User: What is the target, and where does the binder sit on it?

Advisor: It is a metal-dependent transcriptional regulator from Clostridiaceae, possibly just one domain of it. The binder, a nanobody, sits against the helices and short tail at its C-terminal end. All structures and changes in binding here come from computer prediction, with no laboratory measurement.

User: Here is the target: MHNIVDSSENYLEAIYRIKLNQQCVRSIDVANFLDLSKASVSRAMKKLKDSKLIDINNDAFIELTEEGKKIATSIYEKHMFLRQFFIKIGVDEAVADKDACKVEHVISEESFEKMKKYFNP

And the starting nanobody: EVQLVESGGGLVQPGGSLRLSCVGSGRIFIFKDEGWYRQAPGQEPEFLARILFDGRTNYADSVKGRFTISRDLAKSTVYLQMDYLKPEDTAVYYCNAQPFSGDDVAWGQGTQVTVSS

Structure prediction before any mutation:
Amino acid sequence: MHNIVDSSENYLEAIYRIKLNQQCVRSIDVANFLDLSKASVSRAMKKLKDSKLIDINNDAFIELTEEGKKIATSIYEKHMFLRQFFIKIGVDEAVADKDACKVEHVISEESFEKMKKYFNP
Amino acid sequence: EVQLVESGGGLVQPGGSLRLSCVGSGRIFIFKDEGWYRQAPGQEPEFLARILFDGRTNYADSVKGRFTISRDLAKSTVYLQMDYLKPEDTAVYYCNAQPFSGDDVAWGQGTQVTVSS
């Protein structure tokens, strides 16, 4: 069981991260980014569209909806905060990235808000 | 309370290079954004460079191409590599860090850089 909490969050985060470096995002970009099959990504994109978390335009470009972007940015903030925390306490970068990916989906909002406050300058 | 400490300033000839460092106190702090500013006597503070929480960087036009911001998270250190220094770069250089939560930007006390022959 690798990521059982919410694969939708992983896809939304991936779309957001790709958009930071590219003007346009297509399903193949998401598949390459996550190292997943095209078929798995295609099914996931359909589910996200049906849930109104993404739109796919006439050119097959993926866009986050307002709700999708809210989720994606929240998860990305958690990812980068946790990654920085793990590295600063001495965790190897590869392990820190992996652990941040796991924790970002399961940590409660209360715990995360308290961590942000505690580690403020 | 956090203290940021700049170092690496000094006297350098025109065309020379310096690398500034900004280290947080011994306690672990997690920053959203970190940046560098400078202030010459009689001038307003000038933004130079910023590194965002995800590693993207922004530069003022006045230093783009000559200055490079970077960081080493494991060492809790942010760097400013300054190349092709000019007399106009003479100033006190400050680092700052923006928290993830709350309003209190942390500032260092500054390090003097003097570019003179």
């Amino acid at each position: 069981m690798h990521n059982i909490v919410d694969s939708s969050e992983n896809y939304l985060e991936a779309i957001y991260r790709i958009k930071l470096n590219q003007q346009c995002v297509r399903s193949i970009d998401v598949a390459n980014f996550l190292d997943l099959s095209k078929a798995s990504v295609s099914r996931a994109m359909k589910k996200l569209k049906d849930s109104k978390l993404i739109d796919i335009n006439n050119d097959a470009f993926i866009e986050l909806t307002e709700e999708g972007k809210k989720i994606a940015t929240s998860i990305y903030e958690k990812h980068m905060f946790l990654r920085q925390f793990f590295i600063k306490i001495g965790v190897d970068e590869a392990v820190a990235d992996k652990d941040a990916c796991k924790v970002e989906h399961v940590i409660s909002e209360e715990s995360f808000e308290k961590m942000k406050k505690y580690f403020n300058p | 309370e956090v203290q940021l400490v700049e170092s690496g300033g000094g006297l350098v000839q025109p065309g020379g290079s310096l690398r500034l460092s900004c280290v947080g106190s011994g306690r672990i702090f997690i920053f959203k954004d970190e940046g560098w500013y400078r202030q010459a006597p009689g001038q307003e503070p000038e933004f130079l460079a910023r590194i965002l929480f995800d590693g993207r960087t922004n530069y003022a036009d006045s230093v783009k191409g000559r200055f490079t911001i970077s960081r080493d998270l494991a060492k809790s250190t942010v760097y400013l590599q300054m190349d092709y220094l000019k007399p106009e770069d003479t100033a006190v250089y400050y680092c700052n860090a923006q928290p993830f939560s709350g309003d209190d930007v942390a500032w260092g006390q500054g390090t003097q850089v003097t570019v003179s022959s």

I number each chain sequentially, with no antibody scheme. What does the binder swap D33->F in CDR1 do?

Advisor: It ranks worse than the starting design. D33 has no stable contact with the target, and the phenylalanine variant cannot be placed reliably, so the contacts don't explain the drop.

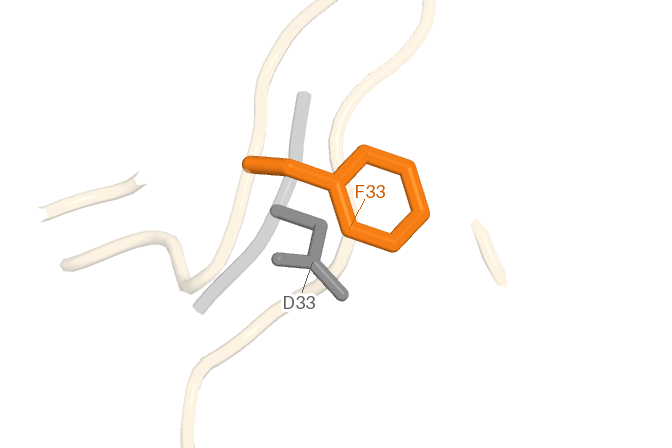
D33->F with no target residue near enough to draw; close-ups show the old side chain gray, the new one orange and target residues blue. Only one of the repeated predictions is pictured each time, with dashes for its possible hydrogen bonds; a bond that most other predictions lack is treated as absent in the text.

User: What about R56->T in CDR2?

Advisor: The modelled interaction gets weaker. R56 only grazes target L20, and with threonine the binder's position becomes uncertain. The long arginine may offer reach that a short side chain lacks.

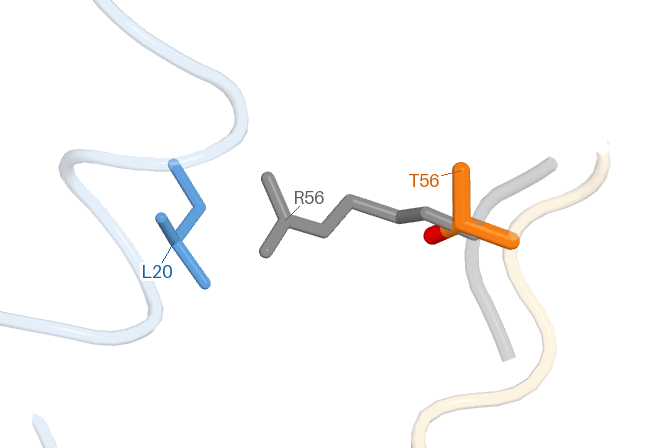
R56->T beside target L20.

User: And G102->A in CDR3?

Advisor: This variant comes out behind in the prediction. G102 just brushes target N120, and alanine leaves no dependable binding arrangement. The loop may need glycine's backbone freedom.

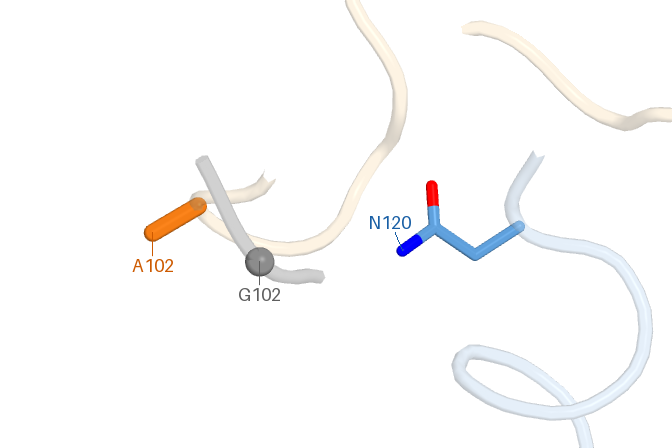
G102->A beside target N120.

User: How does S101->K fare, next door?

Advisor: It is predicted to diminish binding. S101 rests against target K116, and its backbone hydrogen bonds to target N120. The lysine variant has no clear placement, perhaps because it brings a positive charge close to the target's K116 and K117.

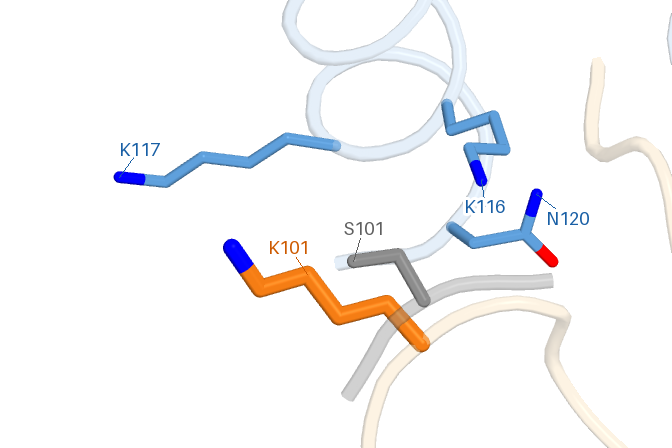
S101->K with target K116, K117 and N120.

User: What happens with K32->Y in CDR1?

Advisor: It ranks far worse. K32 makes no lasting target contact, yet the tyrosine variant cannot be positioned with confidence. No lost contact accounts for this, and the starting nanobody remains the working design.

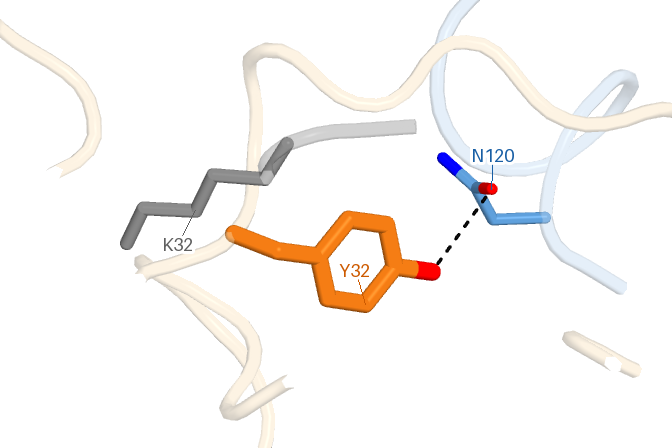
K32->Y near target N120.

User: And F31->S in the same loop?

Advisor: That is predicted to boost binding, and the variant becomes the working design. Serine keeps the backbone hydrogen bond to target Q84 but gives up the ring's contact with target P121. Binder A97 now meets P121, while binder F29 loses touch with target N120. A smaller side chain may let the target's tail settle closer to CDR3.

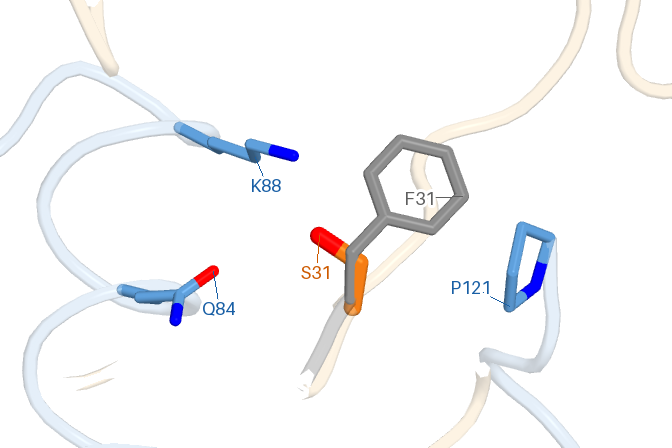
F31->S with target Q84, K88 and P121.

User: With S31 in place, what does R27->Y in CDR1 do?

Advisor: The modelled interaction gets much weaker. R27 hydrogen bonds to the backbone of target Y118 and N120. Tyrosine holds no steady contact, and the binder takes a different pose. Arginine's flexible arm and hydrogen bond donors probably suit the exposed carbonyls where the target's helix ends.

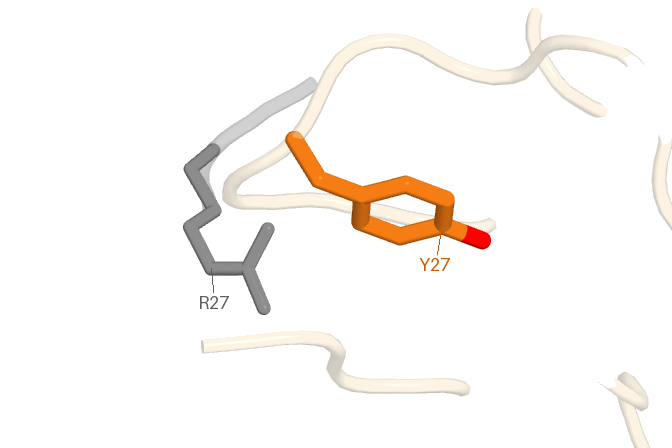
R27->Y in superimposed models, with no target residue near enough to draw.

User: What about I30->D, also in CDR1?

Advisor: It comes out far behind in the prediction. I30 nestles among target F81, Q84, F85 and F119, and the backbones of I30 and F119 share a hydrogen bond. Aspartate leaves the complex poorly defined, probably because burying a charge among aromatic rings is costly.

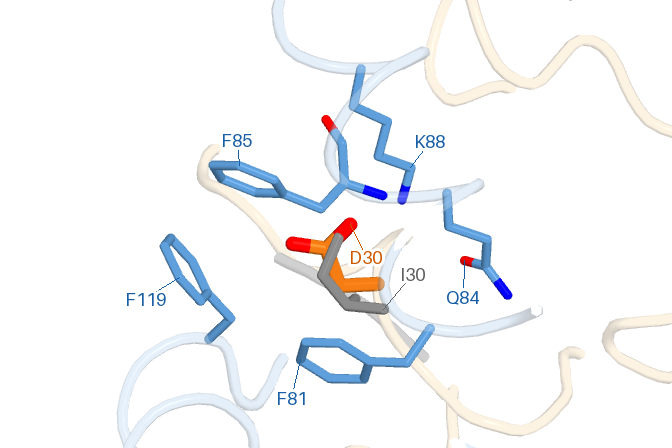
I30->D with target F81, Q84, F85, K88 and F119.

User: How does F53->R in CDR2 compare?

Advisor: It ranks far worse. F53 lies against target Y76 and M80, whereas the arginine variant finds no convincing placement. A long, charged side chain seems a poor match for this largely nonpolar patch.

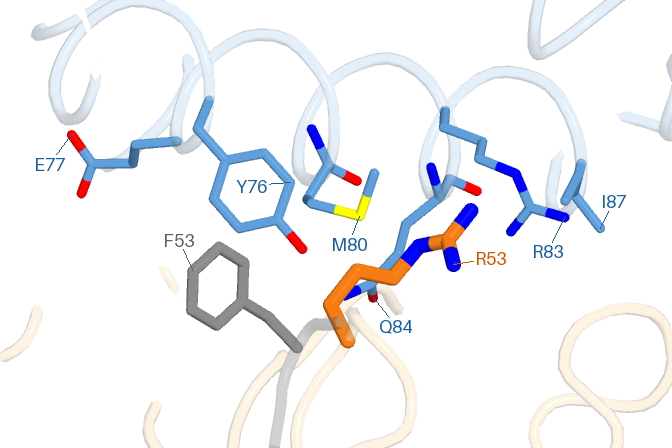
F53->R with target Y76, E77, M80, R83, Q84 and I87.

User: And P99->N in CDR3?

Advisor: This swap is predicted to diminish binding sharply. P99 sits against target N120 and P121. With asparagine the binder adopts another pose, in which N99 touches and hydrogen bonds to target D6, near the N-terminus. Proline's rigid ring may shape the loop to receive the target's tail.

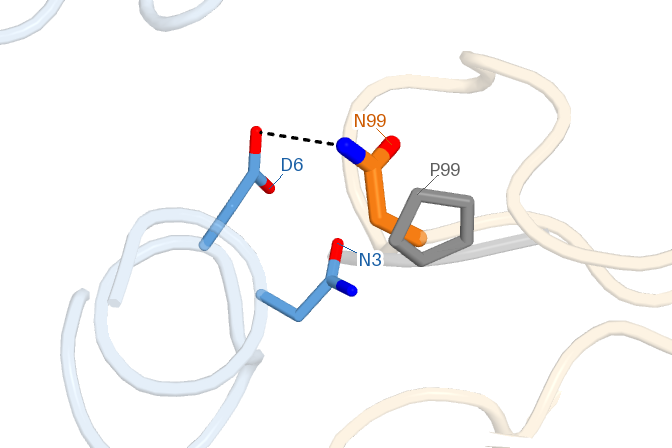
P99->N with target N3 and D6.

User: What does the neighbouring swap F100->S do?

Advisor: The modelled interaction weakens greatly. F100 presses on target E77, F81 and K116, and the serine variant has no reliable pose. Serine is probably too small to replace a ring that covers both an aromatic neighbour and the carbon stems of charged residues.

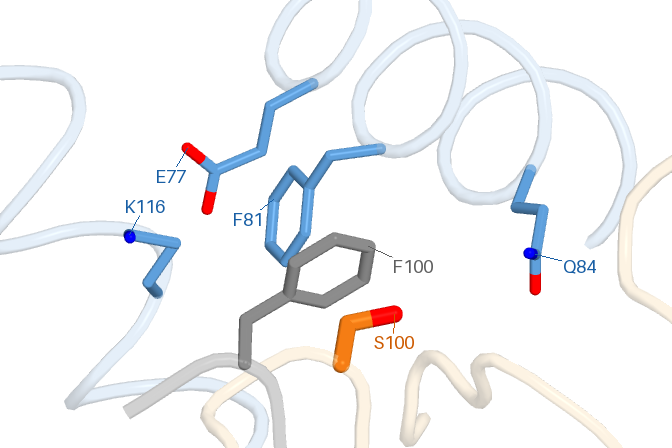
F100->S with target E77, F81, Q84 and K116.

User: What about P99->T?

Advisor: It also ranks far worse. Like asparagine, threonine trades the target's tail for contact and a hydrogen bond with target D6, in a different pose. The shared result suggests that losing proline is what matters, and that a new hydrogen bond elsewhere doesn't compensate.

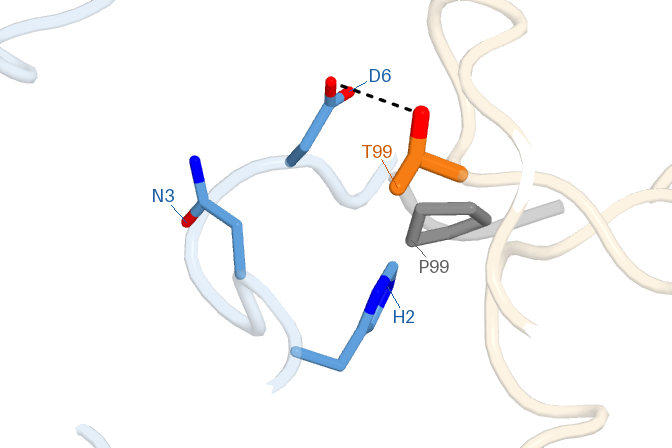
P99->T with target H2, N3 and D6.

User: And I30->Y?

Advisor: The prediction puts it well behind the working design. The pose shifts, with Y30 touching target E77, M80 and F81 and hydrogen bonding to E77. Binder I28 moves onto target F81, Q84 and F85, where I30 otherwise sits. Binder R27 loses its bonds to the target's backbone, and binder V2 leaves target P121. Taken with aspartate, this suggests the pocket needs a side chain that is both nonpolar and modest in size.

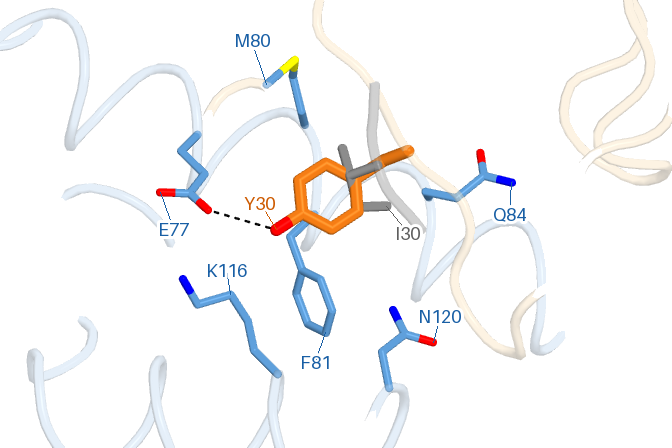
I30->Y with target E77, M80, F81, Q84, K116 and N120.

User: What happens with F53->V?

Advisor: The modelled interaction gets stronger, so this becomes the working design, carrying S31 and V53. Valine keeps the contact with target M80 but drops target Y76. Binder D54 lets go of both, including its hydrogen bond to Y76. Meanwhile binder F100 gains M80, and binder S101 gains a hydrogen bond to target N120. Unlike arginine, valine is compact and nonpolar, which may let CDR3 seat more snugly.

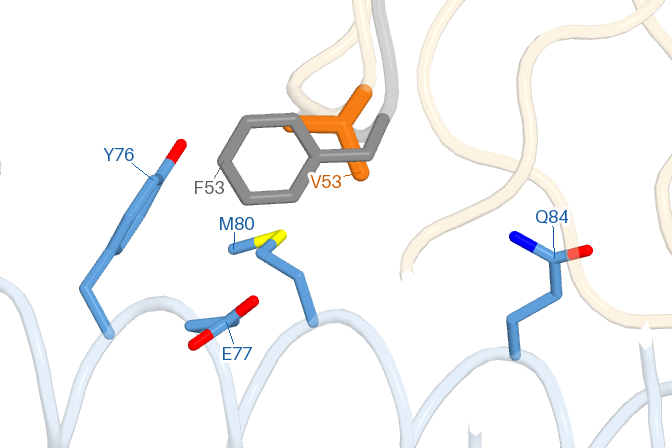
F53->V with target Y76, E77, M80 and Q84.

User: On that background, how does F100->I do?

Advisor: It ranks far worse. F100 now spans target E77, M80, F81 and K116, and with isoleucine the binder's placement is unresolved. Since serine also ranks poorly, the position seems to need a broad, flat ring, with hydrophobicity alone falling short.

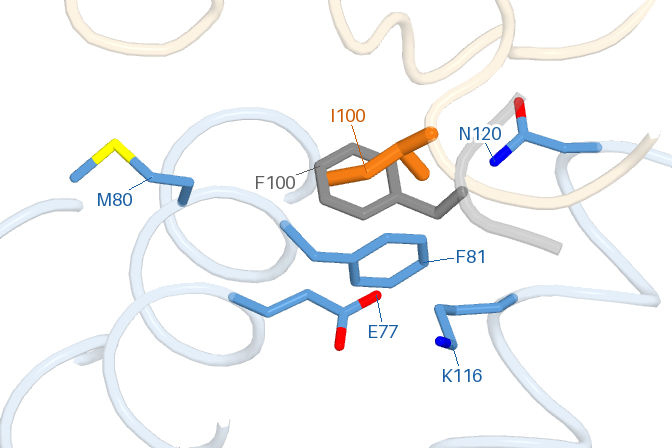
F100->I with target E77, M80, F81, K116 and N120.

User: And F29->R in CDR1?

Advisor: It comes out ahead in the prediction and joins the working design. Arginine keeps both the backbone hydrogen bond to target K88 and the contact with target P121. Binder R56 gains a hydrogen bond to the backbone of target L20, while binder V2 loses P121 and binder R27 loses its bond to target Y118. The unchanged contacts at position 29 don't explain the gain, though they show that no ring is needed to make them.

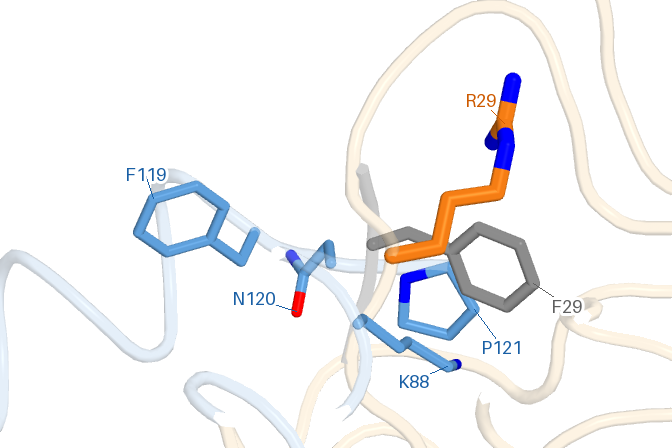
F29->R with target K88, F119, N120 and P121.

User: Which design is best overall?

Advisor: The one combining F31->S, F53->V and F29->R. It ranks far better than the start, and its interface is predicted with confidence.

Its sequence is: EVQLVESGGGLVQPGGSLRLSCVGSGRIRISKDEGWYRQAPGQEPEFLARILVDGRTNYADSVKGRFTISRDLAKSTVYLQMDYLKPEDTAVYYCNAQPFSGDDVAWGQGTQVTVSS

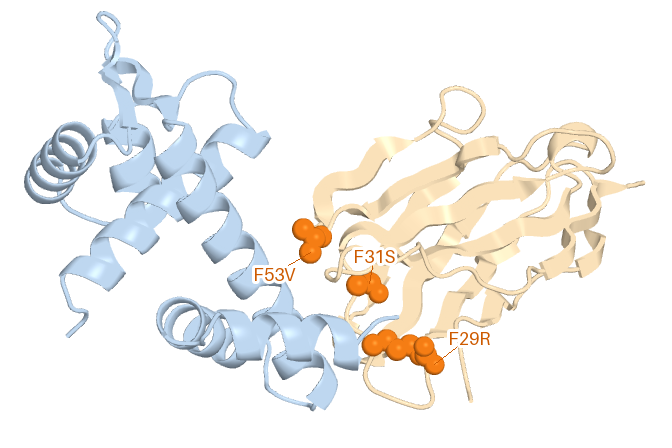
The final complex, with the target pale blue, the binder pale orange and the side chains that differ from the start as orange spheres.

User: So what does this target want from a binder?

Advisor: The predictions favor a close-fitting nonpolar core. Binder I30 fills the pocket lined by target F81, F85 and F119, and binder F100 lays an aromatic ring across target E77, M80, F81 and K116. Binder I28 and framework L73 add nonpolar contacts, though no swap tests them.

Around that core, they favor holding the target's tail, with binder R27 bonding to the backbone of N120 and binder P99 against P121. Binder D103, also untested, forms a salt bridge with target K117 in the final model. Binder positions 29 and 31 hydrogen bond through their backbones and do better with arginine and serine than with phenylalanine, while position 53 prefers compact valine against target M80.

They argue against charge or extra bulk at binder position 30, arginine at 53, lysine at 101, and giving up R27, P99 or F100. Even binder K32, D33, R56 and G102, with little or no target contact at the start, rank better than the replacements tried, so a residue at the margin is not necessarily free to change.